Scientist: The target is a restriction endonuclease type IV Mrr domain-containing protein, possibly just one domain of it.

Target sequence: MEKGRNFRNTASFGKRQEYVVIAELLRRGFDVYQTLVDDQGIDCIIRQERGGELRYLDIQIKARSKECSSKDVGRFAAMNIIDPRPNYFFIFYSEQTNTYWVVPSEDLVKLAYRNKTGKKRVDTASISAMLEQMAQ

Starting nanobody, numbered sequentially along the chain: QVQLQESGGGLVQAGGSLRLSCAASGSTSRIVLMGWYRQAPGKEREFVAGIFRSGSTEYADSVKGRFTISRDNDTVYLQMNSLKPEDTAVYYCAALARESPSSRPFDRYWGQGTQVTVSS

Co-folded model of the target and the binder:
């Protein structure tokens, strides 16, 4: 079946994927709050109660397009890791396999190298290596 | 404890070819990914190519179709064809290894680098 007409740019596609992940979090019973502005690298916040205390988890969502070529399947774009901390998590989502990975930012940053400007960057191959080891 | 030793860099004319080698030693059984990064003067270090223990490969878009990464046991090769002046950089071998008993999931190891210079 030929793929339907795409009325929106790639930014709209990324937003749709955020909604898919948020819907799955809600389906699993998490207390989820979506951000209105995305300039802090936080797509949603999960509120939890642990031992009578409220805590808030900052979530950044990274989705892979299923429309990539077979050579690009399983790839997530290289990224900079800003402000890794205990309450900050990345959710990687593959629509093609309907697979979710939850990675603490402090673990993800261990894969990073510093670029010339001092930012901590993780390449596509290193992300894939981490996710492959986690998937099973 | 992984040690990486690069070789094969040098000076080559544009359009030419060069083959880099990286031998890993030490606790190599835990390596899950080996690959190459490069850094030109005044530029950011960038990923070039990687090969997983499974044999799967990844390439930066800028080198696809020109560079080939391969592995023979604990030695990784980067065959660089159709070289361009913009490929001039120090090339670093890198390994990503699973840290067995620690809270850290991976360790990254770097070689000392080998210079590749492509003249026009």
């Amino acid at each position: 079946m030929e793929k339907g007409r795409n009325f929106r740019n790639t930014a709209s596609f990324g937003k749709r994927q955020e909604y898919v992940v948020i819907a799955e979090l809600l389906r699993r019973g998490f207390d989820v709050y979506q951000t209105l502005v995305d300039d802090q690298g936080i797509d949603c916040i999960i509120r939890q109660e642990r031992g009578g205390e409220l805590r808030y988890l900052d979530i950044q969502i990274k989705a892979r397009s299923k429309e990539c070529s077979s050579k690009d399947v399983g790839r997530f774009a290289a990224m900079n890791i800003i402000d890794p901390r205990p309450n900050y998590f990345f959710i990687f989502y593959s629509e093609q396999t309907n697979t979710y990975w939850v990675v603490p930012s402090e673990d993800l940053v261990k894969l990073a190298y510093r670029n010339k400007t001092g930012k901590k960057r993780v390449d596509t191959a290193s992300i894939s290596a981490m996710l492959e080891q986690m998937a099973q | 404890q992984v040690q990486l030793q690069e070789s094969g860099g040098g000076l080559v004319q544009a359009g030419g070819s060069l083959r880099l080698s990286c031998a890993a030693s030490g606790s190599t059984s835990r390596i899950v990914l080996m690959g190459w990064y490069r850094q030109a003067p005044g530029k950011e270090r960038e990923f070039v190519a990687g090969i997983f223990r499974s044999g799967s490969t990844e390439y930066a878009d800028s080198v696809k179709g020109r560079f080939t990464i391969s592995r023979d046991n604990d030695t990784v090769y980067l065959q660089m064809n159709s070289l361009k002046p913009e490929d001039t950089a120090v090339y670093y071998c890198a390994a990503l290894a699973r840290e067995s008993p620690s809270s850290r999931p991976f360790d990254r190891y770097w070689g000392q680098g080998t210079q590749v210079t492509v003249s026009s």

Colleague: The structures and binding effects, however plausible, are computed rather than measured.

Scientist: The first round is Val32Ala, in the nanobody's CDR1, where valine grazes target Ala129 and Gln133. Which way, if any, does predicted binding move?

Colleague: Upward, so it becomes the running best. Alanine only brushes Gln133. Binder Phe106 gains contact with target Ala129, while binder Leu96 and Arg98 ease off target Leu111 and Gln133. The smaller side chain may let the loops settle differently.

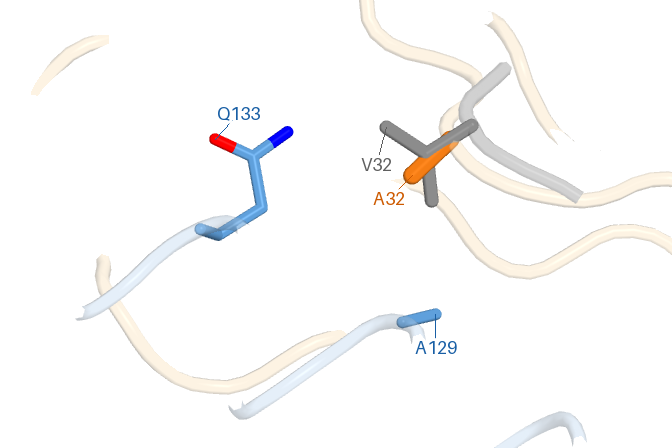
Val32Ala beside target Ala129 and Gln133, with the old side chain gray, the new one orange and target residues blue. In every panel, a dashed line is a polar contact in that particular model; the text goes by what most predictions agree on, which may be fewer bonds.

Scientist: Next is Phe52Met/Glu58Trp/Leu96Tyr/Arg104Thr. In CDR2, Phe52 covers target Ala125, Ser128, Ala129 and Glu132, and Glu58 forms a salt bridge with target Arg75. In CDR3, Leu96 meets target Ser126 and Arg104 skims target Asp107. Beneficial, detrimental or neutral?

Colleague: Strongly detrimental in the prediction. No reliable binding arrangement emerges, so there are no new contacts to read, and no single mutation can be blamed.

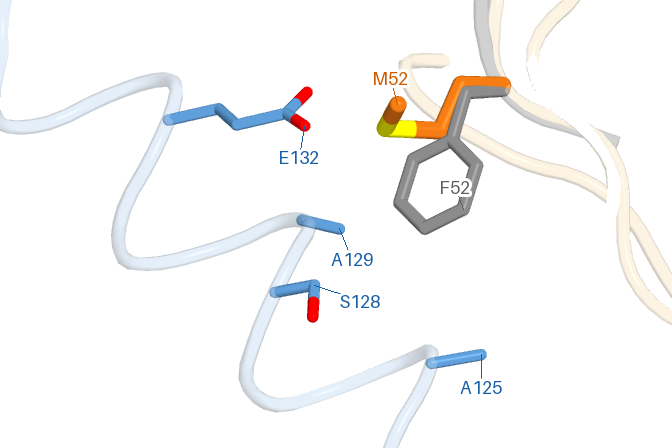
Phe52Met overlaid on the earlier pose, near target Ala125, Ser128, Ala129 and Glu132.

Scientist: Take Leu96Gln/Phe106Leu. Leu96 touches target Ser126, and Phe106, also in CDR3, lies against target Leu111, Ala129, Met130 and Gln133. Is predicted binding preserved?

Colleague: No, it's greatly reduced, and the nanobody's placement is uncertain. Leucine may cover that largely nonpolar patch less well than a ring, though the mutations aren't separated.

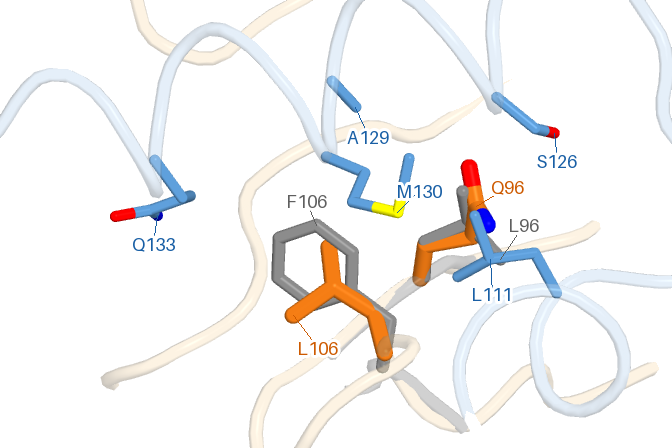
Leu96Gln/Phe106Leu overlaid on the earlier pose, with target Leu111, Ser126, Ala129, Met130 and Gln133.

Scientist: Now Leu96Gln/Arg108Leu. Leu96 again sits by target Ser126. Arg108, in CDR3, hydrogen-bonds to the target's Ser126 and Leu111 backbone, leans on its Tyr113 and pairs with its Asp123. Is this a predicted improvement on the running best?

Colleague: No, a long step backward, with no dependable docking. Leucine cannot make arginine's polar bonds, and in this setting perhaps nothing compensates.

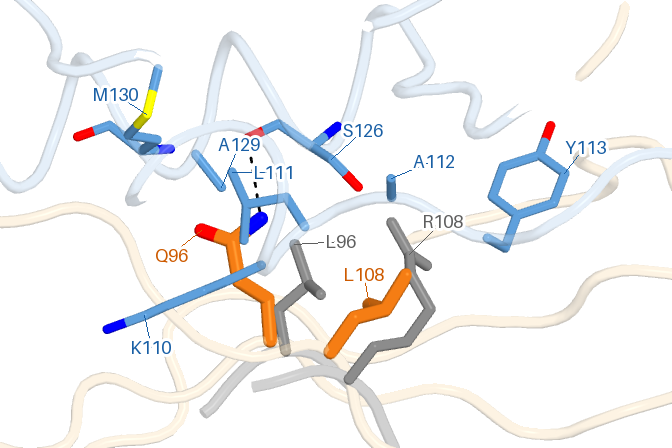
Leu96Gln/Arg108Leu near target Leu111, Tyr113, Ser126 and Met130.

Scientist: In Leu33Thr/Leu96Phe/Arg98Gln/Pro105Glu, CDR1's Leu33 starts against target Ala125 and Ala129. In CDR3, Leu96 meets target Ser126, Arg98 grazes target Gln133, and Pro105 touches target Asp107 and Lys110. Is it an upgrade?

Colleague: No, a large predicted downgrade, without a settled complex. Threonine offers the alanines less nonpolar surface and phenylalanine may crowd Ser126, but both are guesses.

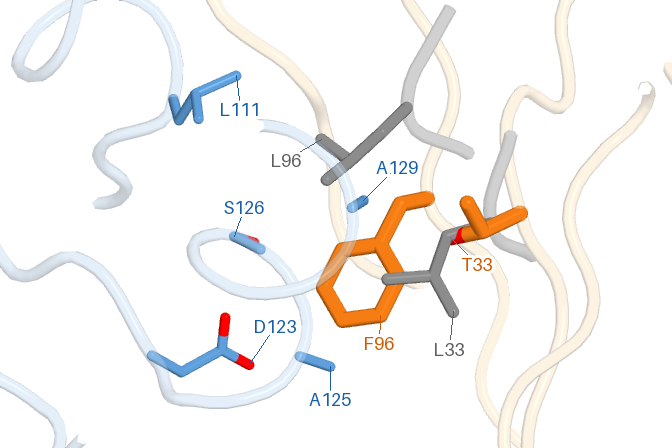
Leu33Thr/Leu96Phe near target Leu111, Ala125, Ser126 and Ala129.

Scientist: Leu96Phe/Arg108Lys changes the leucine beside target Ser126 and the arginine bonded to target Leu111, Asp123 and Ser126. Is that favourable?

Colleague: No, it's predicted to be very unfavourable, and the model cannot place it reliably. Lysine keeps the charge but lacks arginine's spread of hydrogen-bond donors. The ring at 96 could equally be responsible.

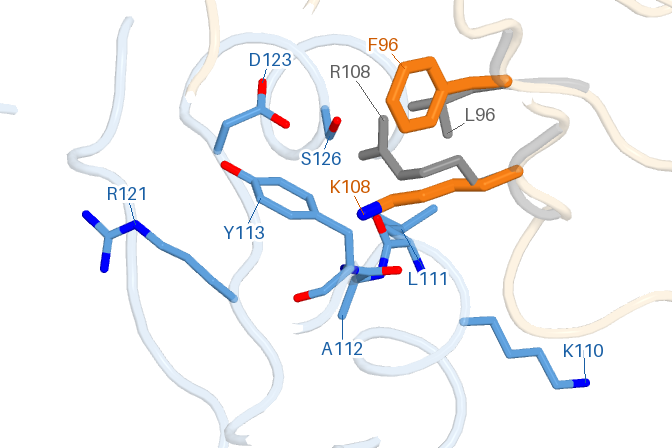
Leu96Phe/Arg108Lys overlaid on the earlier pose, near target Leu111, Tyr113, Asp123 and Ser126.

Scientist: Phe106Tyr/Arg108Tyr replaces the ring against target Leu111 and Met130 and the arginine paired with target Asp123. Where does predicted binding go?

Colleague: Sharply downward, with no trustworthy orientation. A hydroxyl may suit that nonpolar patch poorly, or a rigid ring may not fit at 108.

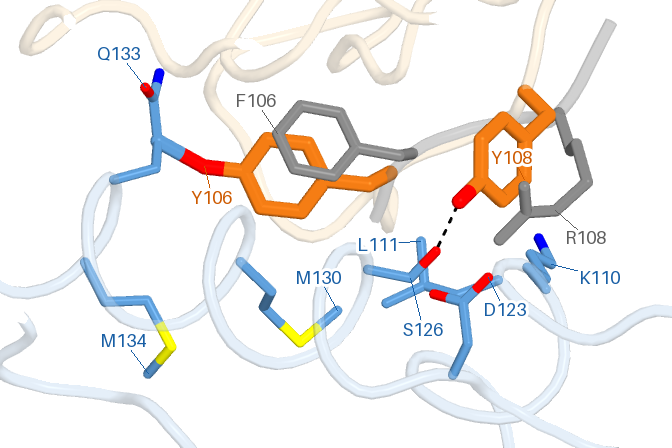
Phe106Tyr/Arg108Tyr near target Leu111, Asp123, Ser126 and Met130.

Scientist: Consider Phe52Leu/Leu96Gln/Asp107Tyr/Arg108Leu. Phe52 covers the target helix from Ala125 to Glu132, Leu96 meets target Ser126, the binder's Asp107 in CDR3 grazes target Lys110, and Arg108 holds its polar network. Which label fits?

Colleague: Beneficial, by the prediction, and all the mutations carry forward. Gln96 hydrogen-bonds to the backbone of target Ser126 and Met130 and nestles against target Leu111, Ala129 and Met130. Leu52 touches target Ser128 and Ala129, Tyr107 rests on target Lys110, and Leu108 meets target Leu111. Binder Ser54 gains a hydrogen bond to target Glu132, while Phe106 leaves Ala129.

Leu96Gln/Arg108Leu fares badly alone, so Phe52Leu, Asp107Tyr or both make the difference. Plausibly, the new packing lets glutamine reach the helix backbone and offsets the lost arginine bonds.

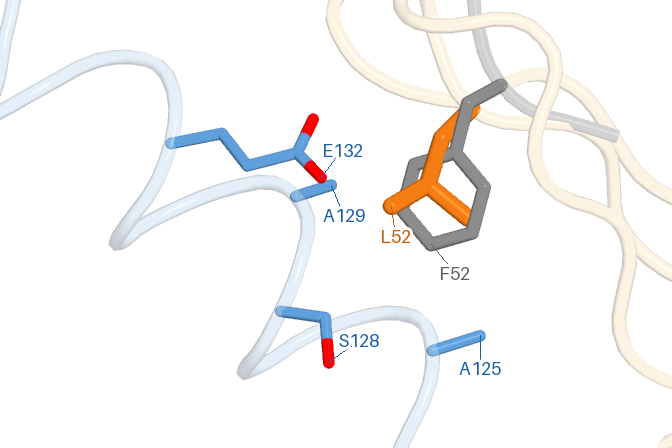
Phe52Leu beside target Ala125, Ser128, Ala129 and Glu132.

Scientist: Then Leu52Ile/Gln96Leu. Leu52 touches target Ser128 and Ala129, and Gln96 bonds to the target backbone at Ser126 and Met130. Does predicted binding hold up?

Colleague: No, it falls steeply, and the docking becomes uncertain. Leucine's side chain cannot make those hydrogen bonds, a likely cost, although isoleucine's part is unresolved here.

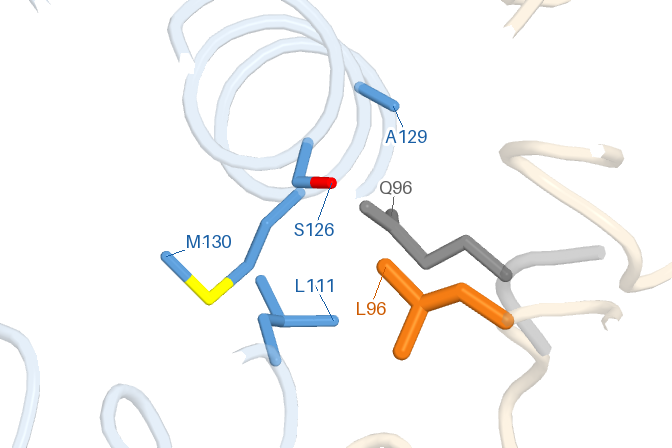
Gln96Leu among target Leu111, Ser126, Ala129 and Met130.

Scientist: Leu33Tyr/Gln96Tyr alters the leucine now against target Ala125 and Ser126, and that same backbone-bonded glutamine. Is it expected to improve on the running best?

Colleague: No, it's a major step back, with no convincing complex. Large rings may overcrowd this closely approached helix, and tyrosine is unlikely to copy the amide's bonds.

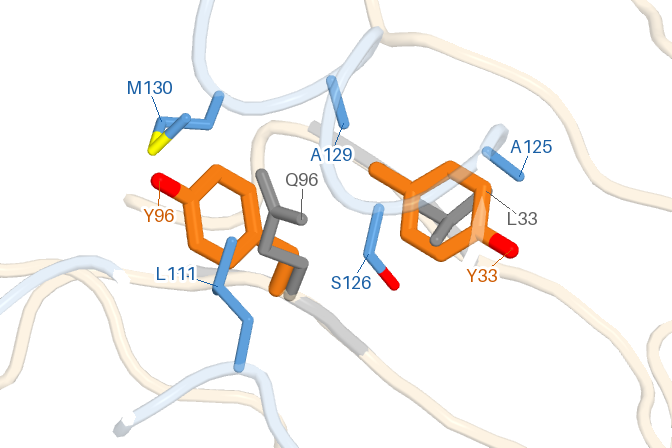
Leu33Tyr/Gln96Tyr near target Leu111, Ala125, Ser126, Ala129 and Met130.

Scientist: What about Pro105Val/Tyr107Leu, where both old residues lean on target Lys110? An upgrade?

Colleague: No, a severe predicted downgrade, leaving the binding mode unresolved. Proline may brace CDR3, and an aromatic face suits lysine's long side chain. Either loss could matter.

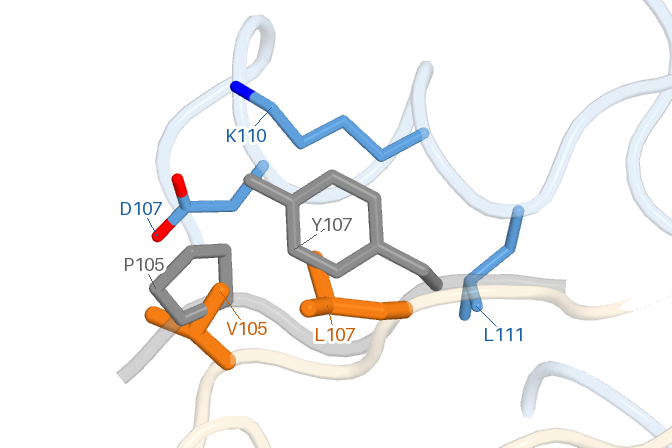
Pro105Val/Tyr107Leu overlaid on the earlier pose, with target Asp107, Lys110 and Leu111.

Scientist: Now Phe106Tyr alone. The phenylalanine contacts target Leu111, Met130 and Gln133. Is the change favourable?

Colleague: No, it's strongly unfavourable in the model. Tyrosine keeps Gln133 but loses Leu111 and Met130. Burying a hydroxyl against nonpolar side chains is costly, which probably displaces the ring. That could also contribute to the earlier Phe106Tyr/Arg108Tyr result.

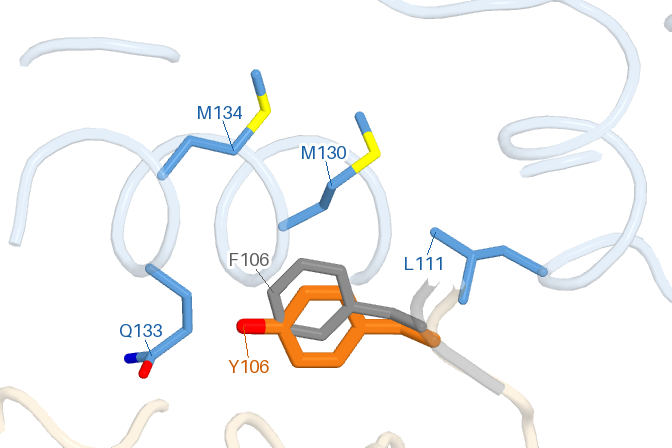
Phe106Tyr beside target Leu111, Met130, Gln133 and Met134.

Scientist: Leu52His/Leu108Trp replaces the leucine on target Ser128 and Ala129 and the one on target Leu111. In what direction does predicted binding shift?

Colleague: Far downward, with no reliable placement. Histidine brings polarity to a small packing surface, and tryptophan may be too bulky beside Leu111. Their effects can't be separated.

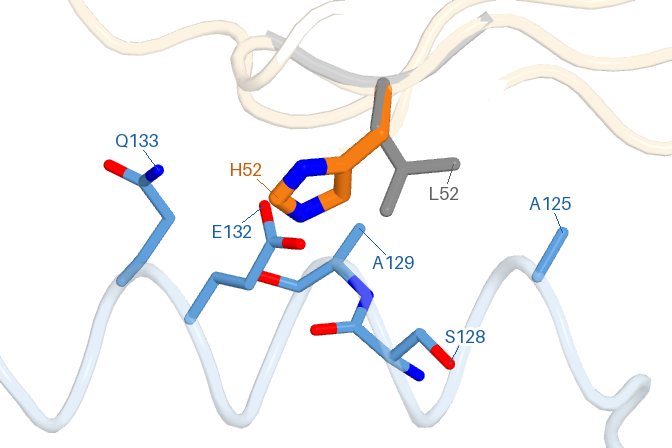
Leu52His overlaid on the earlier pose, near target Ala125, Ser128, Ala129 and Glu132.

Scientist: Next, Leu33Val/Arg53Glu/Arg104Tyr/Tyr107His. Leu33 meets target Ala125 and Ser126, and CDR2's Arg53 hydrogen-bonds to target Gln133. Arg104 skims target Val102 and Asp107, while Tyr107 rests on target Lys110. How would you label it?

Colleague: Heavily detrimental, as computed, and its position on the target is unclear. Removing arginines and adding glutamate may sit badly near the target's acidic Asp107 and Glu132, but the other mutations could matter too.

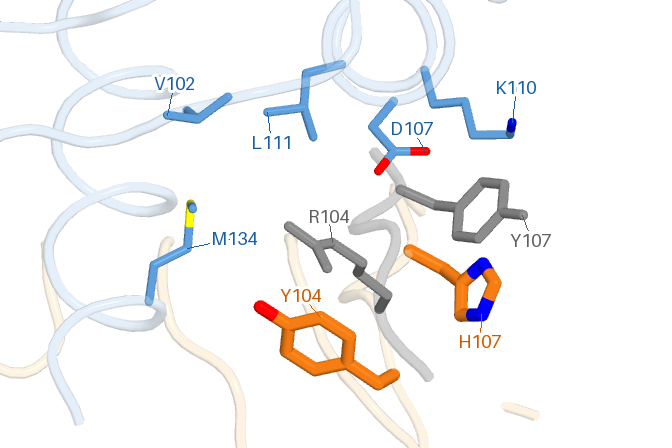
Arg104Tyr/Tyr107His overlaid on the earlier pose, near target Val102, Asp107, Lys110 and Leu111.

Scientist: Leu33Val/Arg53Thr/Gln96Pro/Leu108Met changes, in order, residues touching target Ala125, Gln133, the Ser126 and Met130 backbone, and Leu111. Is binding expected to be preserved?

Colleague: No, it's much reduced, and no stable docking is predicted. Proline cannot donate glutamine's hydrogen bonds and may distort the base of CDR3, though nothing isolates it.

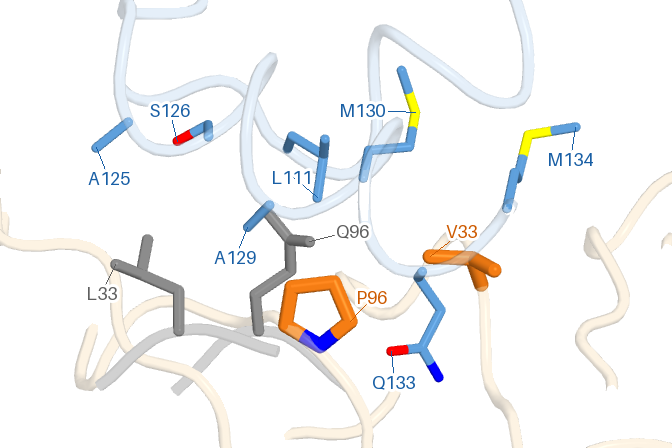
Leu33Val/Gln96Pro near target Leu111, Ala125, Ser126, Ala129 and Met130.

Scientist: In Glu58Pro/Glu99Pro, Glu58 starts out paired with target Arg75 and touching target Ala125. Glu99, in CDR3, has no lasting target contact. Does the prediction improve on the running best?

Colleague: Yes, it improves, and both mutations are kept. Pro58 only brushes Ala125, and Pro99 stays clear of the target. In the binder's framework, Tyr37 gains a hydrogen bond to target Ser126 and Arg45 meets target Tyr113. Binder Phe47 loses target Asp123, and Pro105 loses target Lys110. The contacts don't clearly explain the gain, but the prolines may stiffen a useful shape.

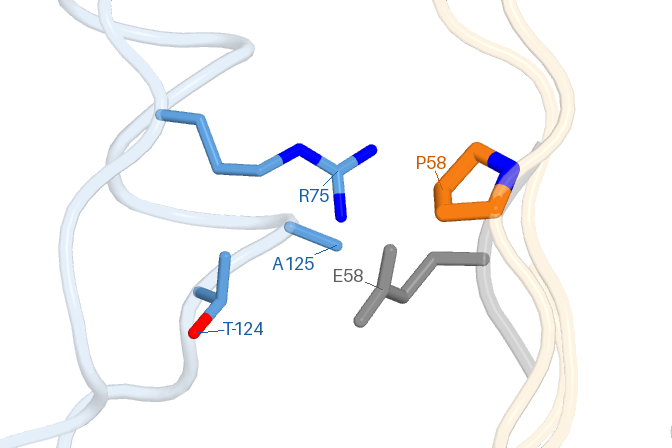
Glu58Pro near target Arg75, Thr124 and Ala125.

Scientist: Take Leu52Ile by itself, replacing the leucine against target Ser128 and Ala129. Is that an upgrade?

Colleague: No, more of a predicted sidegrade, so leucine stays. Isoleucine keeps Ala129 but not Ser128, and binder Leu33 loses its contact with Ala129. Similar size and nonpolar character seem sufficient. This points to Gln96Leu as the likelier problem in Leu52Ile/Gln96Leu, although the background differs.

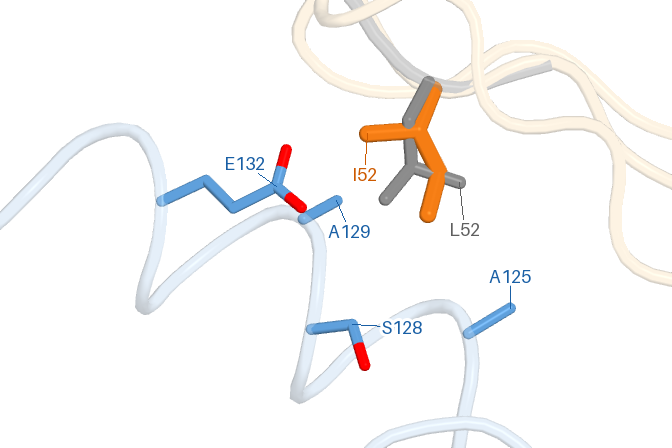
Leu52Ile beside target Ala125, Ser128, Ala129 and Glu132.

Scientist: Which design comes out best overall?

Colleague: The one carrying Val32Ala/Phe52Leu/Glu58Pro/Leu96Gln/Glu99Pro/Asp107Tyr/Arg108Leu. It is predicted to bind far better than the start, with a confidently modelled interface.

Its sequence: QVQLQESGGGLVQAGGSLRLSCAASGSTSRIALMGWYRQAPGKEREFVAGILRSGSTPYADSVKGRFTISRDNDTVYLQMNSLKPEDTAVYYCAAQARPSPSSRPFYLYWGQGTQVTVSS

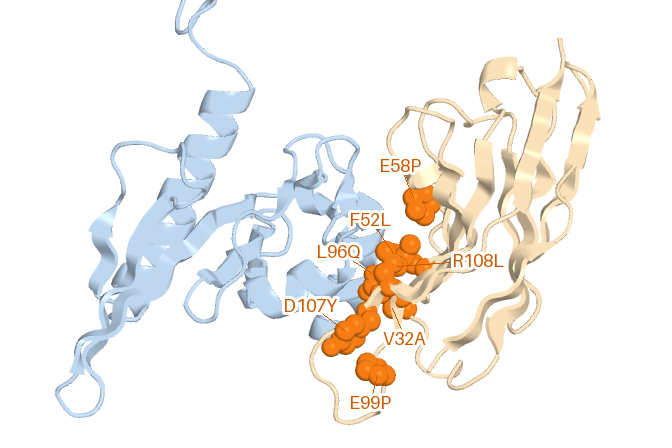
The whole final complex, with the target pale blue, the binder pale orange and side chains that differ from the start as orange spheres.

Scientist: So what does this target want from a binder?

Colleague: The predictions favour a close fit along the target helix from Ala125 to Gln133. Small Ala32 and aliphatic Leu33 and Leu52 cover its alanines, with isoleucine acceptable at 52. Gln96 supplies an amide for its backbone, Ser54 a hydroxyl for Glu132, and Phe106 a nonpolar ring for Met130.

Nearby, binder Leu108 meets target Leu111, Tyr107 lies on target Lys110, and Arg104 pairs with target Asp107. The framework contributes too: Tyr37 bonds to target Asp123 and Ser126, Arg45 and Trp110 contact target Tyr113, and Glu44 reaches target Asn115 and Lys116. The salt bridges to target Arg75 and Asp123 appear dispensable in suitable combinations, and prolines at 58 and 99 are favoured together.

The clearest thing to avoid is a hydroxyl on the ring at 106. The predictions also disfavour aromatics at 96, large rings at 108 and replacing Leu33, though that evidence comes only from combined mutations. They favour keeping Gln96 and Leu108 together with Leu52 and Tyr107, since that pair on its own is predicted to weaken binding greatly.